A tryptophan on one of the target's helices lay in the middle of the site, with a stretch of leucine and phenylalanine side chains around it and polar and charged residues at the edges. The target was an AAA+ ATPase domain-containing protein from a marine sediment metagenome, possibly a single domain of it.

Target sequence: MSGDPLVPPRFRDATFATFDLKRNPKMESAYKSAVAMVQGKLDLLFLYGPPGLGKTHLACAVVNGSGNRALFWEVPEFLAWLRLFFSKEMGAEQVEQIVGRYTSDTFLLVLDDLGAHNPTAWAEEQLYRILNGRYNNGAATLITANVDIERIDPRIRSRFRSGKVICEGVDLR

Starting binder, a 66-residue minibinder: SELRSLYFAFSVIFELRALNPLAGERPIRFYQLTADRYSPAGQRMIRKLSEAIESGDAEEFERLRQ

Computed backbone of the complex, before any changes:
């Protein structure tokens, strides 16, 4: 079975079996948490740590293992898309509706590379509204981020405290 | 209205795909994944708009505006 077509091409075949845990055993907690999320045992997961540890591989493995009930976005690409809507006539109202519906518990949302975007007040507010709403709704959500924790809204960090996994290990790139 | 809002959203997706044929697939998946939050007419509209965009049928897309 091929992977989810909306996963980046580099990761279209990313699975838990193809994750090289032996090369990076310090990622075991992240690995087990990602497996638990696919199994429906965990609905909030925040993987943060230096680039190259395999966080995106695990995020894509979750998407590929979720039977087309997941949606993957790179955060900068997601925000660029929302800005496109916002720039259209009557787009501000549509962004409000879209953001509200992104809080839905009908799908697993993966937001990859949180904190890589340009940190405007508008962008931070949209991300907070989505993630806070998903937290309140018990909607399955996976976030990845680099170690620059200061770029992450403290309100978001607070919501994912119990699902937070500090990632360490060997650069797998 | 619900139908007008859906048509507007999909028109943005349609424009985006004219510039980048791979664009818009994630937004379409989003509407499909949340379709049960819409009325039966909205669910039908999501399906028809998605099909028109995926097939590149601009005439069908425009017809759906009504």
């Amino acid at each position: 079975m091929s992977g989810d077509p909306l996963v980046p091409p580099r990761f279209r075949d990313a699975t838990f079996a193809t994750f090289d845990l032996k090369r990076n055993p310090k990622m075991e907690s992240a690995y087990k948490s990602a497996v638990a999320m696919v199994q429906g045992k965990l609905d909030l997961l925040f993987l943060y740590g230096p680039p190259g540890l395999g966080k995106t591989h695990l995020a894509c493995a979750v998407v590929n293992g979720s039977g087309n009930r997941a949606l993957f976005w790179e955060v900068p690409e997601f925000l660029a898309w929302l800005r496109l809507f916002f720039s259209k006539e009557m787009g501000a109202e549509q962004v409000e509706q879209i953001v509200g519906r992104y809080t839905s518990d009908t799908f697993l949302l993966v937001l990859d590379d949180l904190g890589a975007h340009n940190p405007t007040a508008w962008a931070e507010e949209q991300l907070y509204r989505i993630l806070n709403g998903r937290y309140n709704n018990g909607a399955a959500t996976l976030i990845t981020a680099n170690v620059d924790i200061e770029r992450i809204d403290p309100r978001i960090r607070s919501r994912f405290r119990s699902g937070k996994v500090i990632c360490e290990g060997v650069d797998l790139r | 209205s619900e139908l007008r809002s859906l048509y507007f959203a999909f028109s943005v997706i349609f424009e985006l795909r004219a510039l980048n044929p791979l664009a818009g697939e994630r937004p379409i998946r989003f509407y499909q994944l949340t379709a049960d939050r819409y009325s039966p007419a909205g669910q039908r509209m999501i399906r028809k708009l998605s099909e028109a965009i995926e097939s590149g049928d601009a005439e069908e897309f425009e017809r759906l505006r009504q």

All structures and changes in binding described here were computed, not measured. The binder's first helix lay along target L84, F85, K88 and Q94. Its second helix covered that tryptophan, W81, along with target L6, L71, W73 and F107. Each design added mutations to the current lead, initially the starting binder.

The first design carried A9Q, in helix 1, where the alanine had rested against target F85. Binding was predicted to improve, and this became the current lead. Q9 hydrogen-bonded to target Q94 and Q97 and packed against Q94 and I98. Its longer side chain probably helped by reaching polar partners that a methyl group could not.

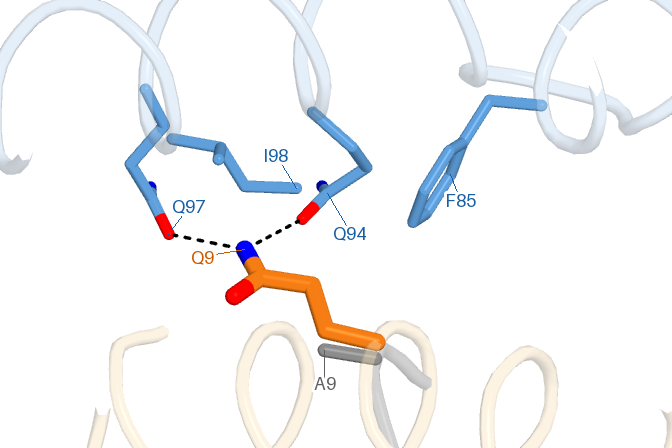
Binder A9Q beside target F85, Q94, Q97 and I98, with the old side chain gray, the new one orange and target residues blue. Dashes in these pictures mark polar contacts in a single prediction; the text counts only contacts that most of the models share.

The next design combined V12P in helix 1 with T34I in helix 2. The valine had touched target L84 and F85, and the threonine F107. The variant showed improved binding in the model, and both mutations were carried forward. P12 sat against target F85 and K88, I34 reached R101 as well as F107, and binder R65 gained a salt bridge to target E89. Isoleucine plausibly suited the aromatic surface better, but neither mutation was tested alone.

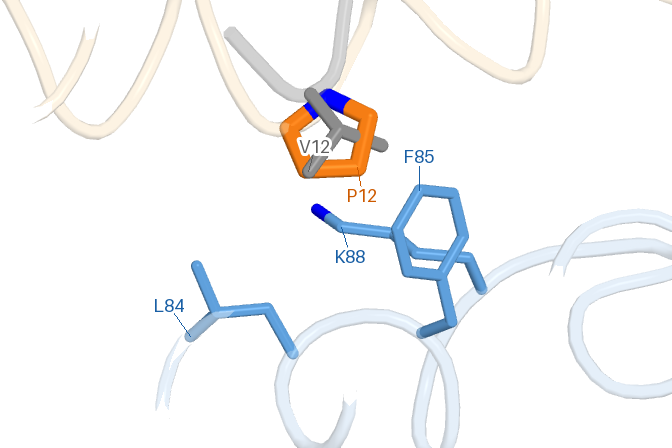
Binder V12P with target L84, F85 and K88.

F8R and Q9A then replaced a phenylalanine lying on target E89 and Q94 and the glutamine bonded to Q94 and Q97. The expected effect on affinity was strongly detrimental. R8 found the backbone of target M90, but A9 only grazed the surface and the bridge from binder R65 disappeared. Losing the glutamine's hydrogen bonds was a likely cost, though the arginine may have contributed.

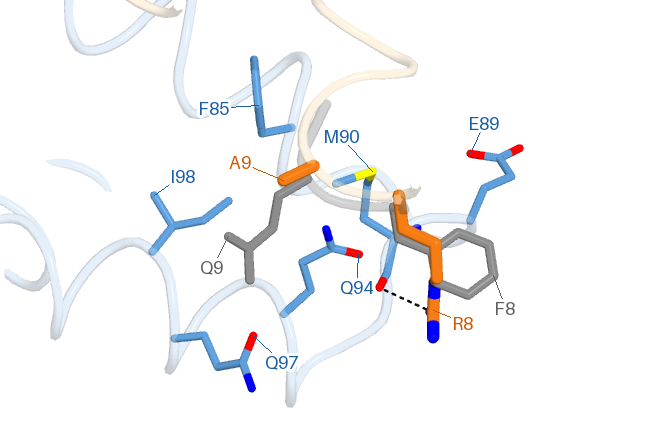
Binder Q9A and F8R with target F85, E89, M90, Q94, Q97 and I98.

S5R and P12Q changed the helix 1 serine that bonded to target Q97 and the proline against F85 and K88. This was a large predicted regression from the current lead. R5 paired with target E93 instead of Q97, Q12 kept only F85, and binder R65 again lost its bridge. The new ion pair apparently could not make up for the contacts given up.

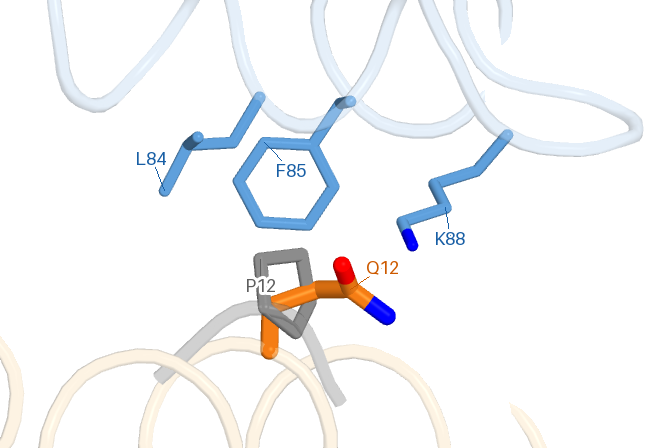
Binder P12Q with target L84, F85 and K88.

R37D reversed the charge of a helix 2 residue that formed a salt bridge with target D105. Modelled engagement of the target persisted about unchanged, and the arginine stayed. D37 hydrogen-bonded to target S104, suggesting that this loop could accept either polar contact.

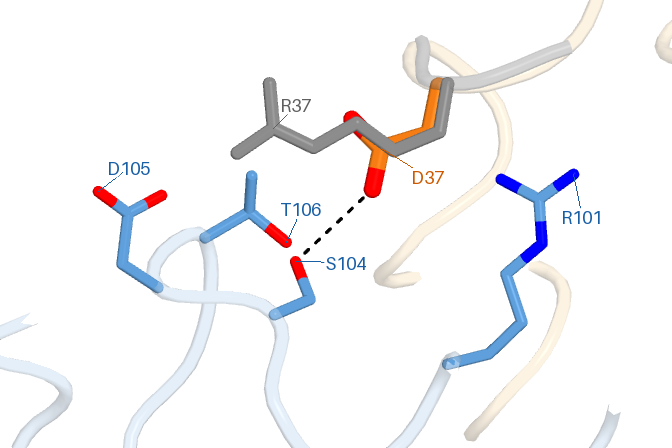
Binder R37D with target R101, S104, D105 and T106.

I13V and L16Q altered two helix 1 residues, one just brushing target W81 and the other lying on L84. With them, the binder was predicted to rank alongside the current lead, and neither was kept. V13 and Q16 made much the same contacts as before, so these positions probably depended little on a large hydrophobic side chain.

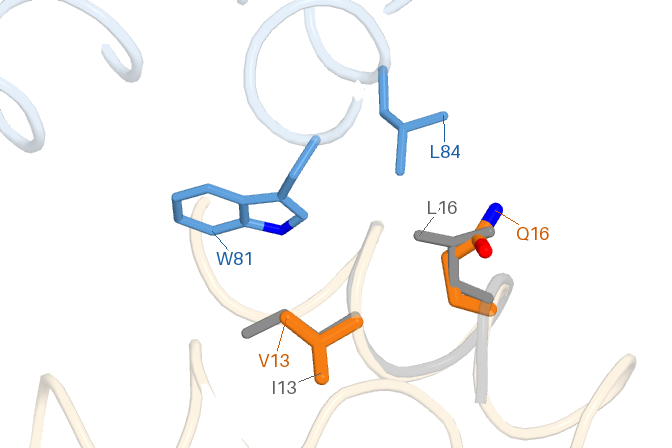
Binder L16Q and I13V with target W81 and L84.

Q9D came next, together with E25R in helix 2. The glutamine had bonded to target Q94 and Q97, and the glutamate had touched L6. The computed call was weaker binding than the current lead. D9 formed a salt bridge with target R101 and R25 one with target D4, but position 9 lost its hydrogen bonds and binder R65 its bridge. Exposed ion pairs compete with water, which may explain why they did not compensate.

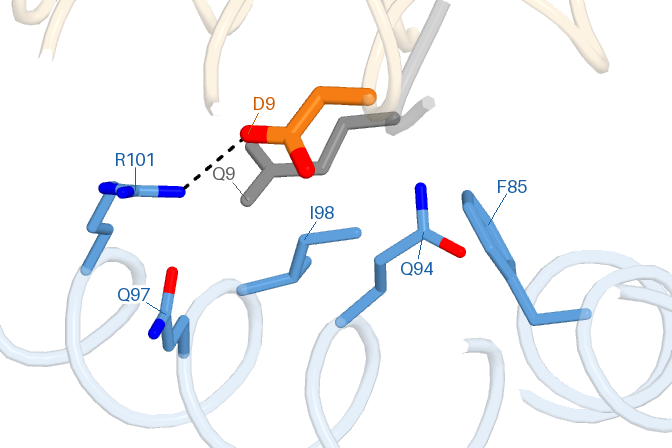
Binder Q9D with target F85, Q94, Q97, I98 and R101.

R29W replaced a helix 2 arginine that lay across target L6 and L71. The variant showed sharply reduced binding in the prediction. It could not be placed reliably on the target, so its contacts were unknown. A broad, rigid indole may not have fitted where a flexible side chain had.

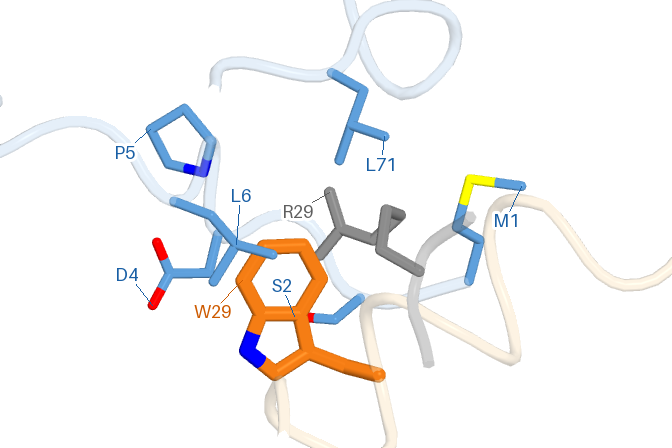
Binder R29W laid onto the earlier design's pose, with target M1, S2, D4, P5, L6 and L71.

S5D and F8L changed the serine bonded to target Q97 and the phenylalanine on E89 and Q94. The expected effect on affinity was beneficial, and this design became the current lead. D5 hydrogen-bonded to and packed against both target Q94 and Q97, L8 kept the phenylalanine's partners, and binder R4 gained a salt bridge to target E89. A carboxylate is a good acceptor for glutamine amides, and the smaller leucine may have let the helix settle, but their shares could not be separated.

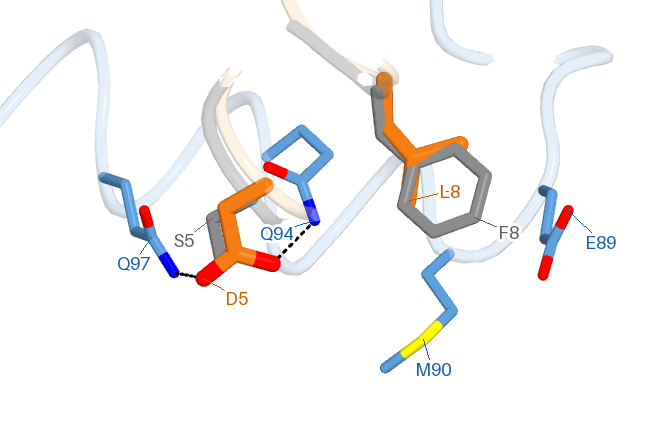
Binder F8L and S5D with target E89, M90, Q94 and Q97.

L8F was paired with F30Y in helix 2. The leucine had touched target E89 and Q94, while the phenylalanine sat among L71, R101, Y102 and F107. The prediction was a steep regression from the current lead. F8 kept only Q94. Y30 retained its neighbors, but binder L33 lost its backbone hydrogen bond to target T106, and binder R37 its bridge to D105. The added hydroxyl may have nudged helix 2 away from that loop.

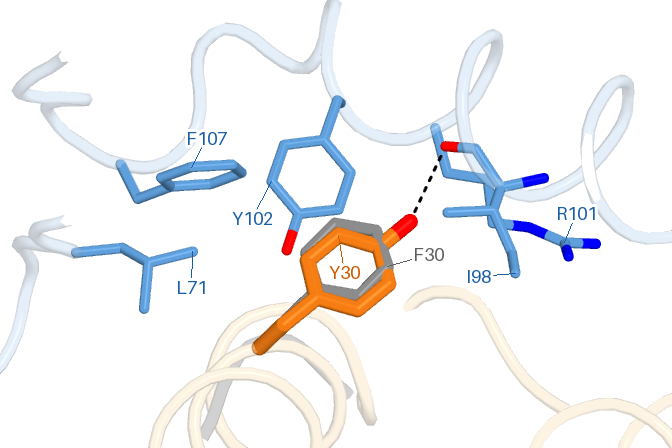
Binder F30Y with target L71, I98, R101, Y102 and F107.

F30Q, on its own, put an amide in place of the ring between target L71, R101, Y102 and F107. Modelled engagement waned drastically, and no dependable complex emerged. This largely hydrophobic pocket probably needed a nonpolar ring to fill it.

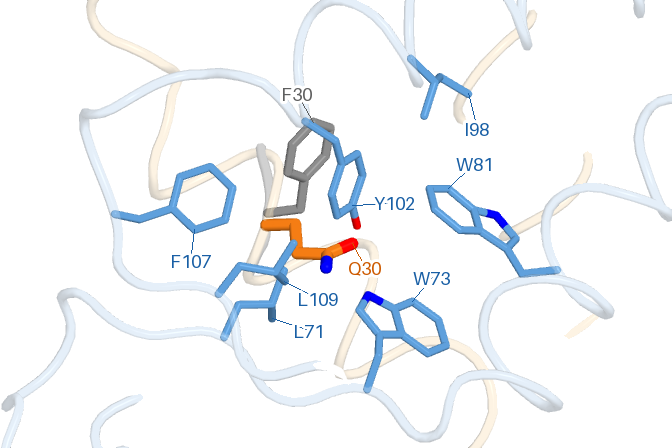
Binder F30Q laid onto the earlier design's pose, with target L71, W73, W81, I98, Y102, F107 and L109.

R29K and L33F changed the arginine on target L6 and L71 and the leucine a turn later, which touched R69 and F107 and bonded through its backbone to T106. With these, the binder was predicted to rank far below the current lead. Its placement was too uncertain to read contacts from. Lysine lacks arginine's flat guanidinium group and phenylalanine is bulkier than leucine, so either could have spoiled the fit.

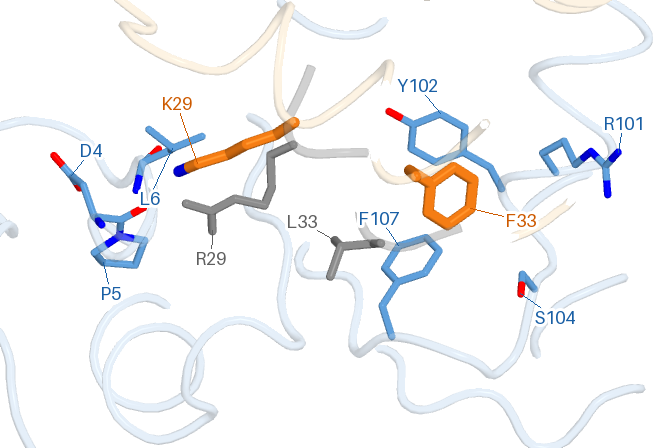
Binder R29K and L33F laid onto the earlier design's pose, with target D4, P5, L6, R101, Y102, S104 and F107.

D5E and Q9D altered the two residues that hydrogen-bonded to target Q94 and Q97. Computed binding was greatly weakened relative to the current lead. Both acids paired with target R101 instead, while binder R4 and L8 lost their contacts with target E89. The arginine seemed to draw this end of helix 1 away from its earlier partners.

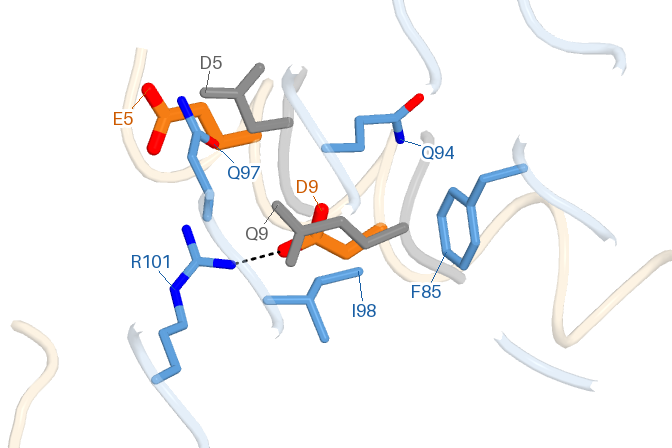
Binder Q9D and D5E with target F85, Q94, Q97, I98 and R101.

E25V accompanied F30Y in the following design. The glutamate had only skimmed target L6, and the phenylalanine had occupied the pocket by L71 and F107. The variant showed much reduced binding in the model. V25 touched target D4 and Y30 stayed in the pocket, but binder L33 lost target T106 and F107, and binder I34 lost target R101. Both tyrosine designs thus loosened the same stretch of helix 2, which pointed to the hydroxyl without isolating it.

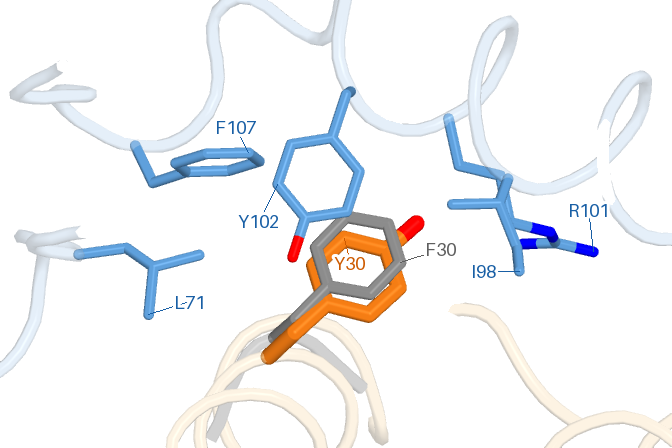
Binder F30Y with target L71, I98, R101, Y102 and F107.

R37D was tried again, now on the lead containing D5 and L8, where the arginine still paired with target D105. Little or no effect on affinity was expected, and the mutation was not kept. D37 once more bonded to target S104, supporting the idea that this salt bridge was replaceable.

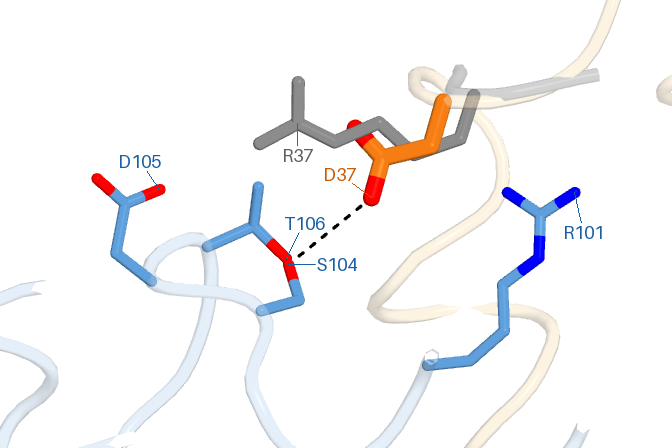
Binder R37D with target R101, S104, D105 and T106.

F30M and L33N replaced the pocket phenylalanine and the leucine against target R69 and F107. The result was a major predicted regression, with no trustworthy bound arrangement. Flexible methionine and polar asparagine probably covered target F107 and its surroundings poorly, though either could have been responsible.

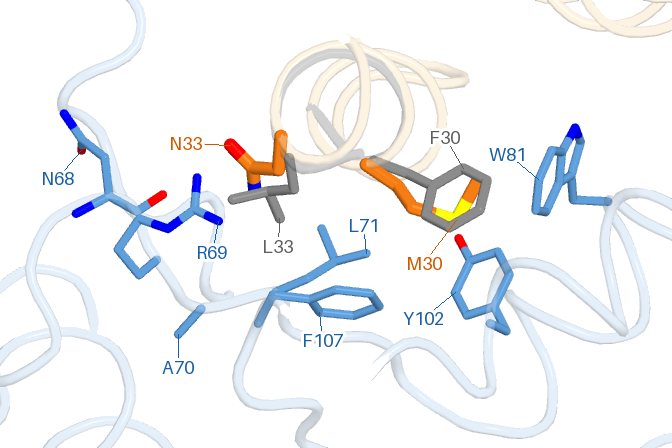
Binder L33N and F30M laid onto the earlier design's pose, with target N68, R69, A70, L71, W81, Y102 and F107.

E15Q in helix 1 and R65E in helix 4 changed residues that formed salt bridges with target K88 and E89, respectively. Modelled engagement fell away sharply, and the binder found no well-defined position. One mutation removed the charge facing K88 and the other could have repelled E89, so at least one of these charge matches probably mattered.

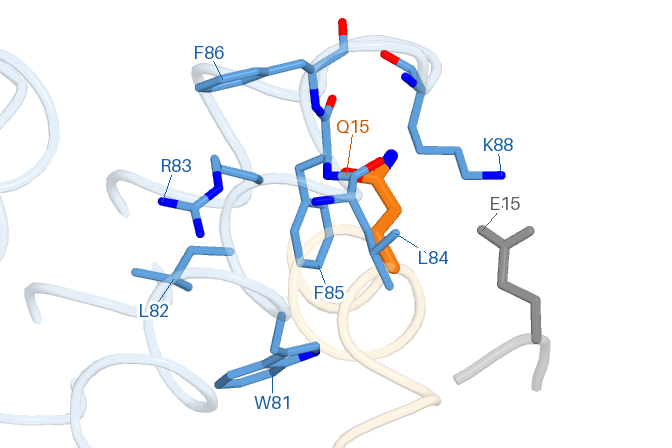
Binder E15Q laid onto the earlier design's pose, with target W81, L82, R83, L84, F85, F86 and K88.

D5S and Q9S shortened both side chains that bonded to target Q94 and Q97. With them, the binder was predicted to rank far below the current lead. S5 reached only Q97 and S9 only Q94, and the packing of both positions, including that on target I98, was gone. Serine was apparently too short to bridge the glutamines.

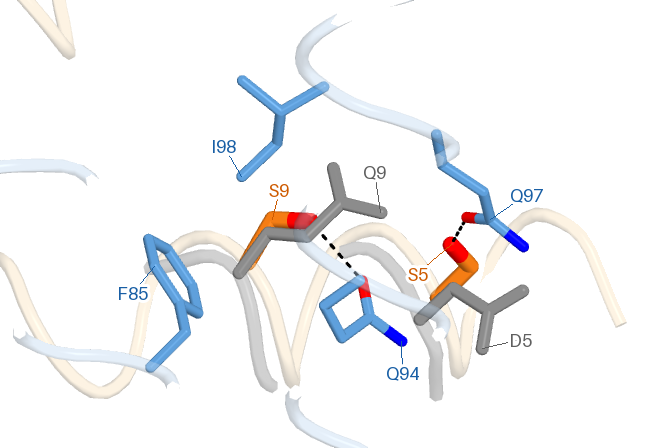
Binder Q9S and D5S with target F85, Q94, Q97 and I98.

The best design overall carried S5D, F8L, A9Q, V12P and T34I. It was predicted to bind far better than the starting binder, with a confidently modelled interface.

Final binder: SELRDLYLQFSPIFELRALNPLAGERPIRFYQLIADRYSPAGQRMIRKLSEAIESGDAEEFERLRQ

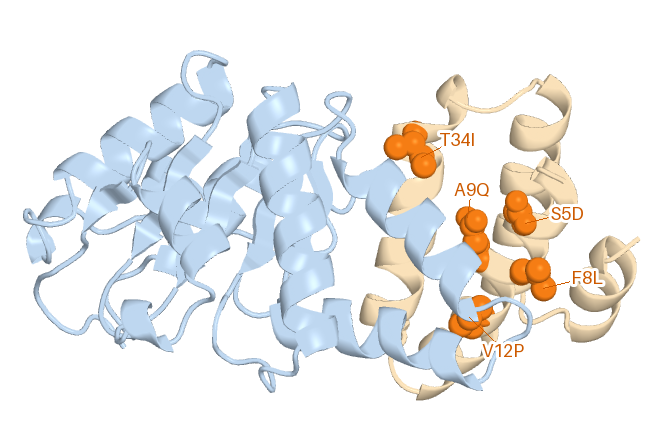
The whole final complex, with the target pale blue, the binder pale orange and side chains that differ from the start as orange spheres.

Taken together, the predictions favored a polar helix 1 and a closely fitted helix 2. On helix 1, binder D5 and Q9 had the reach and chemistry to bond with both target Q94 and Q97, with compact, nonpolar L8 and P12 alongside. The favored charges were an acid at binder position 15 facing target K88, and arginines at 4 and 65 facing target E89. On helix 2, the models preferred phenylalanine at 30 in the pocket of target L71, R101, Y102 and F107, arginine at 29, and aliphatic residues at 33 and 34. Binder R26 and P27 covered target W73 and its neighbors but were never varied. Positions 13, 16 and 37 tolerated the changes tried.

The predictions argued against tyrosine, glutamine or methionine at binder position 30, tryptophan at 29, shorter side chains at 9, and trading the bonds to the target's glutamines for salt bridges to its E93 or R101. Of these, only F30Q and R29W were tested alone, so the other cautions rested on paired mutations.